Side-chain swaps in a nanobody against a bacterial 4'-phosphopantetheinyl transferase

The site on this bacterial 4'-phosphopantetheinyl transferase posed a problem of mixed chemistry. Its helices and loops presented basic, acidic and hydrophobic side chains close together, so a binder had to cover nonpolar surface without leaving buried charges unpaired. All structures and outcomes described here were predicted by a model, and none was measured.

Target sequence: MQLQIDPQQVHLWHLYVPEQDDAACEEATMALMTPEERAKHGRFHFARDRRRYLMTRGLIRTLLSRYAPIAPRDWEFESNAYGRPAIANALPQARRLRFNISHSASLMVAALTVEREVGVDVEHTARNAPLEIAEHFFSAKEARALGQLPAGLQPARFWDLWTLKESYIKARGMGLSIPLDRFSFGLDEGGGTAIAFGHDLADDAPQRWRFWRMQPDDAHAVALCIERKTAEDVQIACFKATPLLASVEEFQGTVTRQSPGS

Starting nanobody, numbered sequentially along the chain: EVQLVESGGGLVQPGGSLTLSCAASGSTFYRYPMAWYRQAPGKKRELVAGIDKEEITDYMDSVKGRFTISRDNAKNSVYLQMNSLRAEDTAVYYCAATLNVFPDSDDDYEYWGQGTLVTVSS

Predicted starting complex, target first:
Amino acid sequence: MQLQIDPQQVHLWHLYVPEQDDAACEEATMALMTPEERAKHGRFHFARDRRRYLMTRGLIRTLLSRYAPIAPRDWEFESNAYGRPAIANALPQARRLRFNISHSASLMVAALTVEREVGVDVEHTARNAPLEIAEHFFSAKEARALGQLPAGLQPARFWDLWTLKESYIKARGMGLSIPLDRFSFGLDEGGGTAIAFGHDLADDAPQRWRFWRMQPDDAHAVALCIERKTAEDVQIACFKATPLLASVEEFQGTVTRQSPGS
Amino acid sequence: EVQLVESGGGLVQPGGSLTLSCAASGSTFYRYPMAWYRQAPGKKRELVAGIDKEEITDYMDSVKGRFTISRDNAKNSVYLQMNSLRAEDTAVYYCAATLNVFPDSDDDYEYWGQGTLVTVSS
């Protein structure tokens, strides 16, 4: 069944990866992969890495086929100089699609949209927050604001900042070439957020981007960054799925922070 | 220019311990997997231990329980604590990193250090 996606929409997919291997699911997923991908799967030394690779490839190939008439194994990808994947198929319905994927612990998240830059980051927040990252790599303003909070509140602020900053970097598709200290997120008590750029990042502007921080469950933080193309705001549709999209459920996402709609 | 520099190798008796360090420069790897490999004389290079961005670790069976991989993201470094060393652990140890963190990117390690020699002599 083919899904529709309008230019004003982002579809945000959530795949919870089972802890246990499922040989039937693994075999079905392998059948959707190219010979090159199957060979790469076989080269991973650790079972956790093989499983994550398999589930990721299965997700994206089955997911994209819901938006264009291309069989899962026939999707073609290319990477930019920074490793960000993009669709290489010539079919117009495929070429218009943009996607970005992130995973942390048991959750994979995929954002799909039409002819917009998009970045998504998911982080498992039940682990220790690496607060030293903020101290060494975030902007001075962000690090100072974080450090002024009571210690018990610092991890949550860290995850808000980290996921938002990562979502922006992914939307830009430039990997490590954008230092985290060249831009800042302001976070207010009402759940507002806004990006600000330092003077030396002159090729971008805050109004180009729209941000959400979302909480799909008690253990994960998600941030979404999408390029504005018009004055019309972007609508998010959230989906949960099982491997191979065997079941799909739309749900109402929980937004904990967002940038201005207009 | 990304560089990975290993240190901490040396001569040690069986049952001894060493800590290997790998300092990365030219880029930051706090978001990326890192690993230790080793190559014994006349043998193929083999994976020893890996660590991901969430500090989840995996080990080859022959070193599990004896070796511990860890990372210090603020120092852009990865470590290998080697305990209960055996003659068969004698090898050149290499630090490896990749810049591909997206799930559908290639996961092969692109960057390698020059290696540090560990000799376990009886």

At the start, the nanobody's first binding loop, CDR1, lay against target I133, F137, W162 and E166. CDR2 formed salt bridges with target R48 and E123, and the acidic CDR3 paired with target K40, R43 and R57. Each mutant was built on the running best and compared with it.

The swap of L to I at position 99, in CDR3, was predicted to be neutral. Both isomers rested against target L176, suggesting that this hydrophobic contact tolerated either shape. The starting design remained the running best.

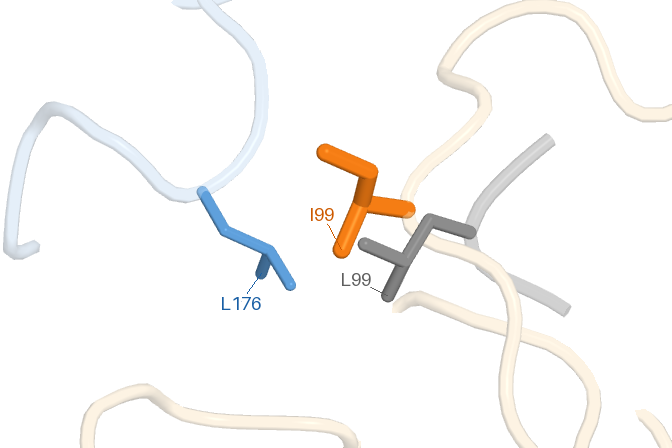
L to I at position 99 beside target L176, with the old side chain gray, the new one orange and the target blue. Each close-up shows one of several predicted models, with close polar atoms joined by dashes; the text goes by what most predictions agree on, which may be fewer bonds.

A mutant combining R to K at position 31 in CDR1 with D to S at position 104 in CDR3 came out far ahead in the prediction. Binder K31 preserved the salt bridge to target E166. Whereas D104 had paired with target R57, the serine nestled against target K40, R43 and F44 in a shifted pose, and framework M60 gained target H45 and F46. These changes pointed to the serine, although the swaps were not separated here. Both were carried forward.

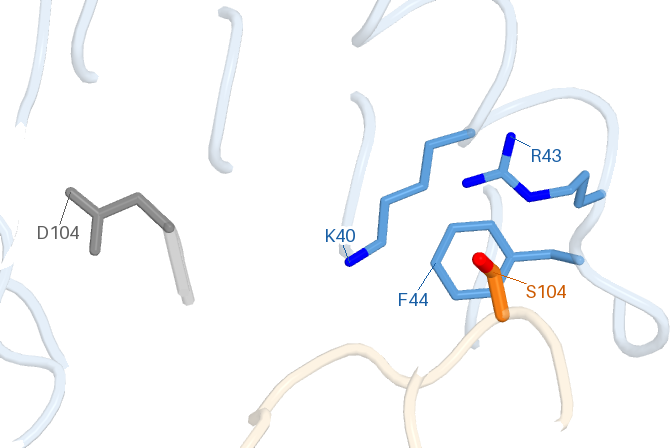
D to S at position 104 near target K40, R43 and F44, with the old binder laid onto the new pose.

With Y to L at position 30, K to S at position 53 and F to L at position 102, one in each loop, the modelled interaction got weaker. Binder L30 kept target W162 but left I133 and L180, and S53 traded a salt bridge to target E123 for a backbone hydrogen bond to R127. Binder L102 lacked the phenylalanine's contacts with target K40, T56 and H103. Losing either aromatic ring or the charge pair could have been responsible.

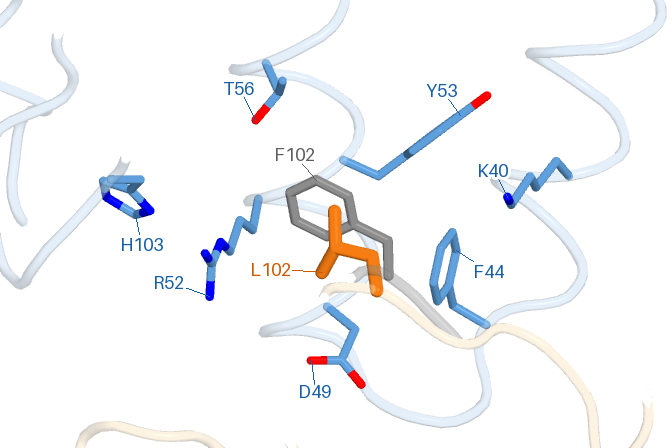
F to L at position 102 among target K40, F44, R52, Y53, T56 and H103.

The mutant carrying T to I at position 28, F to Y at position 102 and S to D at position 104 was inferior by the score. The pose shifted, taking CDR1 residue 28 from target F137 to L176. Binder Y102 left the pocket around target F44 and Y53 for G83, R84 and P85, while D104 found no lasting partner. Displacement of CDR3 was a plausible cause.

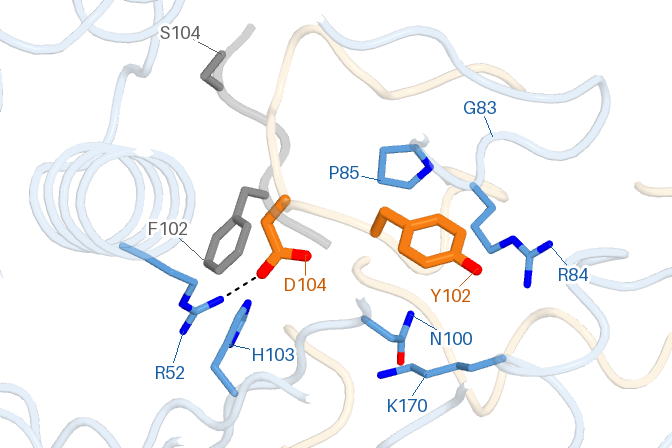
F to Y at position 102 and S to D at position 104 with target G83, R84, P85 and H103, the old binder overlaid on the new pose.

On its own, S to E at position 104 was predicted to diminish binding greatly. The glutamate gave up the serine's place at target K40, R43 and F44 and lay against R57. The pose moved, and binder M60 lost target H45 and F46. Although a basic patch might seem to invite an acid, the small, neutral side chain apparently fitted it better.

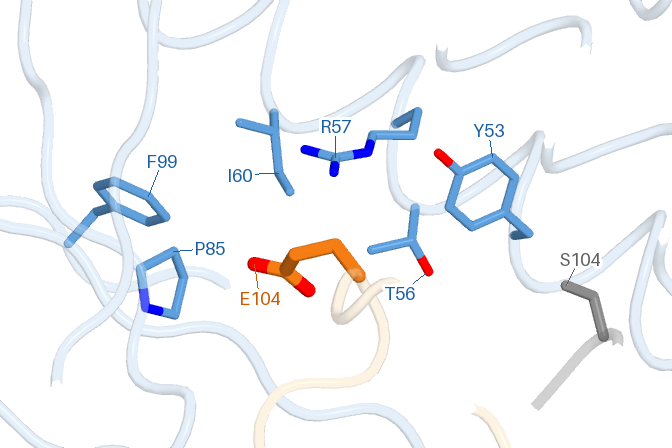
S to E at position 104 near target Y53, T56, R57 and P85, with the old binder overlaid on the new pose.

Two CDR3 swaps, S to G at position 104 and D to E at position 108, together came out behind in the prediction. Glycine replaced the serine's packing with a backbone hydrogen bond to target F44, and E108 bridged to target R43 as well as K40. These polar gains seemingly failed to offset the lost packing, which included that of binder M60 on target H45 and F46.

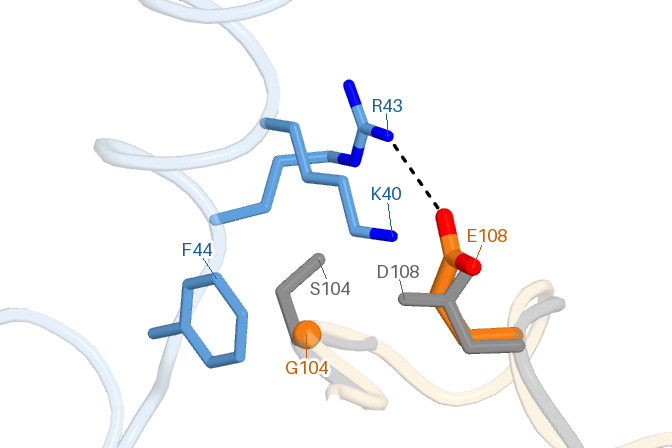
S to G at position 104 and D to E at position 108 beside target K40, R43 and F44.

Pairing I to V at position 56 in CDR2 with S to G at position 104 was predicted to be deleterious. Valine still lay against target R48, but glycine only grazed target R43, F44 and H45. Both glycine mutants thus suggested that position 104 needed some side chain, though neither isolated that swap.

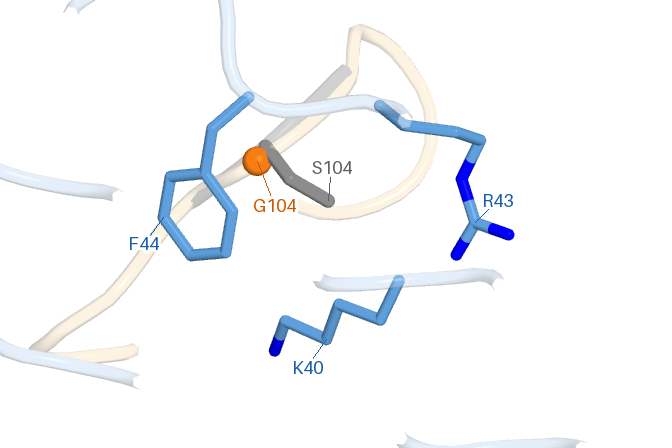
S to G at position 104 with target K40, R43 and F44.

After the single swap of F to Y at position 102, the modelled interaction got weaker. Tyrosine retained the phenylalanine's contacts and added hydrogen bonds to target T56 and H103, so the contacts did not explain the result. Possibly, stripping water from the hydroxyl cost more than those bonds returned.

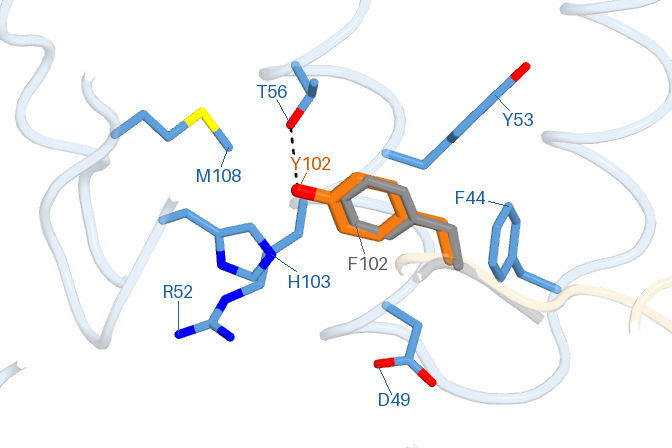
F to Y at position 102 among target F44, R52, Y53, T56 and H103.

A mutant with K to Y at position 31, M to L at position 34 and S to E at position 104 was far inferior by the score. Binder Y31 exchanged the salt bridge to target E166 for packing on W162 and hydrogen bonds to target S102 and K170. CDR1 residue 34 made no persistent contact in either form. Binder E104 bridged to target R43, yet the pose shifted and binder M60 again lost its partners. The glutamate, already harmful alone, was the likeliest cause.

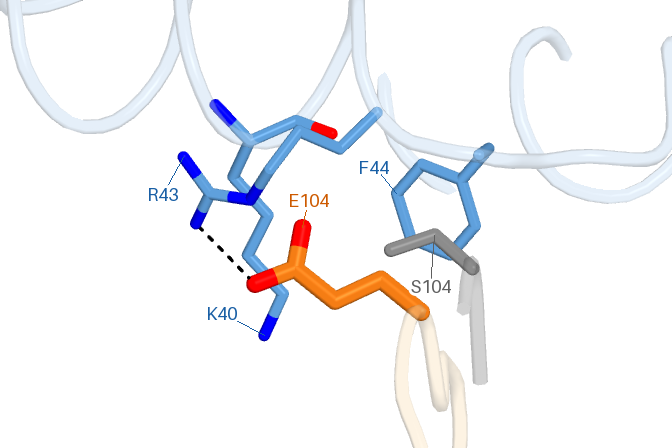
S to E at position 104 beside target K40, R43 and F44.

In CDR1, P to K at position 33 was predicted to boost binding. Proline had made no stable contact, whereas lysine reached target D49 to form a salt bridge. The new pair apparently outweighed losses elsewhere, including the bridge from binder D52 to target R52. This mutant became the running best, adding K33 to K31 and S104.

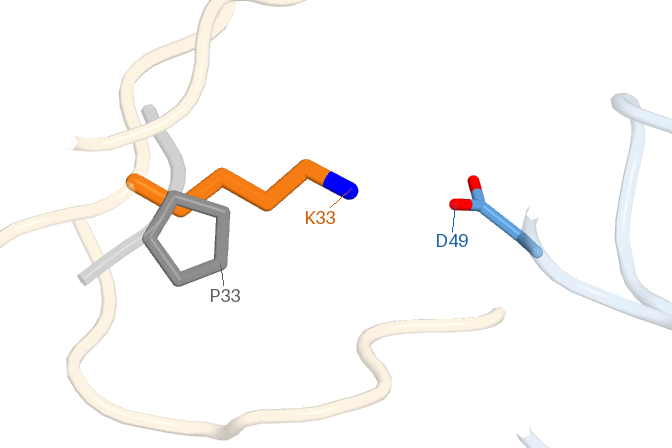
P to K at position 33 beside target D49.

Changing V to E at position 101, in CDR3, left the prediction essentially level. Glutamate kept the valine's contact with target H103 and added a hydrogen bond to it, perhaps just repaying the cost of desolvating a charge. The swap was not retained.

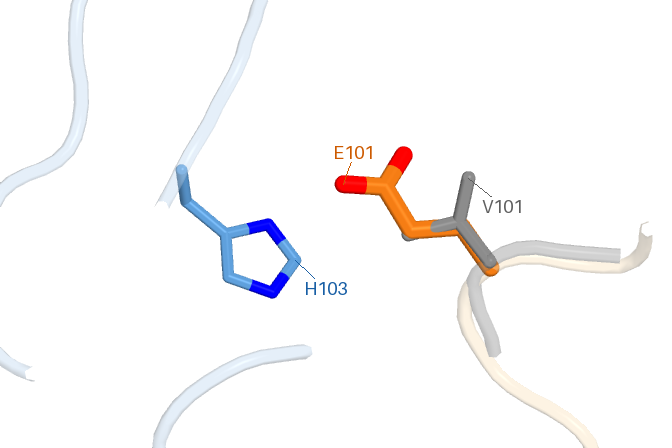
V to E at position 101 beside target H103.

The combination of K to Y at position 31, T to A at position 57 and V to E at position 101 came out ahead in the prediction. Binder K31 had by now only brushed target E166, whereas tyrosine hydrogen-bonded to it and lay against target F137, W162 and L176. Neighbouring binder Y30 gained target R127 and P130 while losing L180. In CDR2, A57 gave up a marginal contact with target R48, and in CDR3, E101 hydrogen-bonded to target H103. The tyrosine was the most plausible contributor, but it was not isolated, and it had sat differently in the earlier mutant containing E104. All three swaps entered the running best.

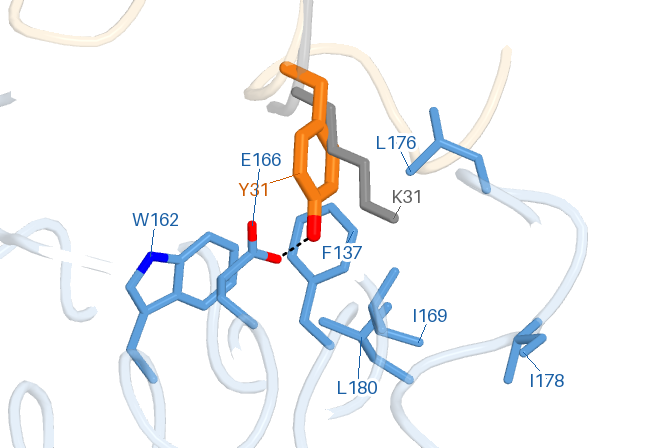
K to Y at position 31 among target F137, W162, E166 and L176.

The swap of Y to E at position 30 was predicted to be deleterious. Glutamate still touched target I133 and F137, but lost P130, W162 and the hydrogen bond to R127. Binder Y31 also lost target F137. A carboxylate appeared to be a poor substitute for a ring on this largely nonpolar surface.

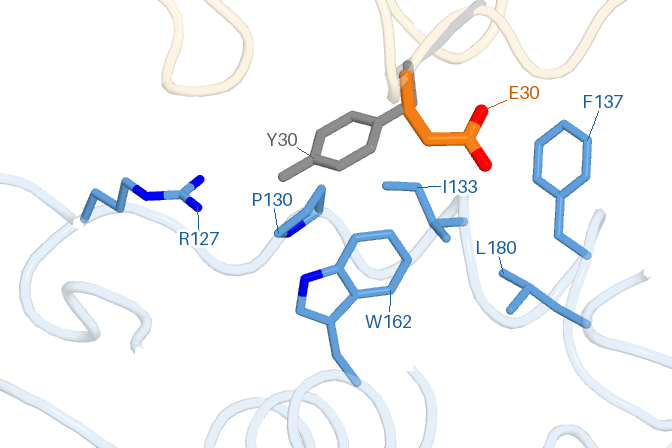
Y to E at position 30 among target R127, P130, I133, F137 and W162.

With Y to R at position 31 and D to I at position 58, the modelled interaction got much weaker. Arginine formed a salt bridge to target E166 but surrendered the tyrosine's packing on F137, W162 and L176. In CDR2, isoleucine kept target F46 and removed a like-charge approach to D49, but lost the salt bridge to R48. Either loss, or both, could have driven the decline.

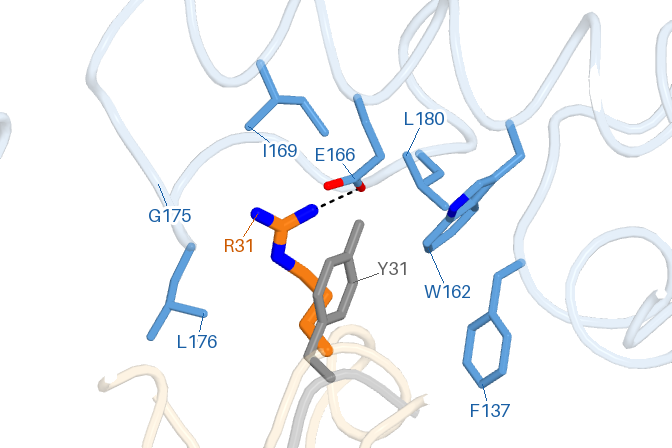
Y to R at position 31 among target F137, W162, E166 and L176.

The best design overall therefore carried R to Y at position 31, P to K at position 33, T to A at position 57, V to E at position 101 and D to S at position 104. It was far superior to the start by the score, and its interface was predicted with confidence.

Final sequence: EVQLVESGGGLVQPGGSLTLSCAASGSTFYYYKMAWYRQAPGKKRELVAGIDKEEIADYMDSVKGRFTISRDNAKNSVYLQMNSLRAEDTAVYYCAATLNEFPSSDDDYEYWGQGTLVTVSS

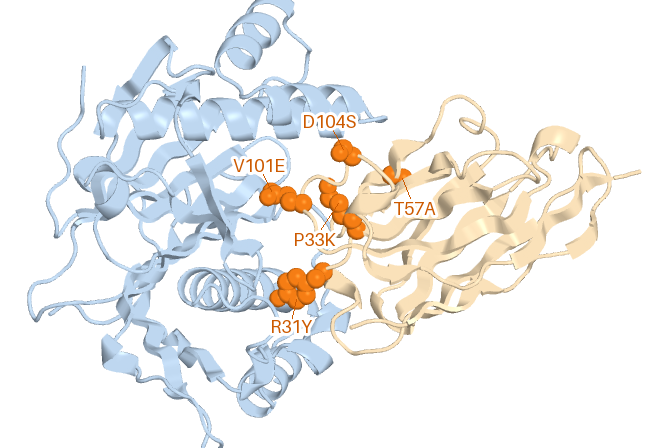
The final complex, with the target pale blue, the binder pale orange and side chains that differ from the start as orange spheres.

The predictions favored a binder with aromatic side chains at two patches. Tyrosines at positions 30 and 31 covered target F137 and W162 while hydrogen-bonding to R127 and E166, and phenylalanine at 102 occupied the pocket formed by target F44, R52, Y53 and T56. Against target K40, R43 and F44, they favored a small, neutral serine at 104, in a pose that set binder M60 on target H45 and F46. Acids at binder positions 52, 58 and 108 paired with target R48 or K40. Lysine at 33 helped when introduced, although its bridge to target D49 was not among the final design's steady contacts.

The clearest things to avoid were glutamate at 104 or 30 and tyrosine at 102, each disfavored as a single swap. Aspartate or glycine at 104 and removal of the acid at 58 were disfavored only alongside other swaps. Added hydrogen bonds or salt bridges did not reliably improve predicted binding, especially when existing packing was lost.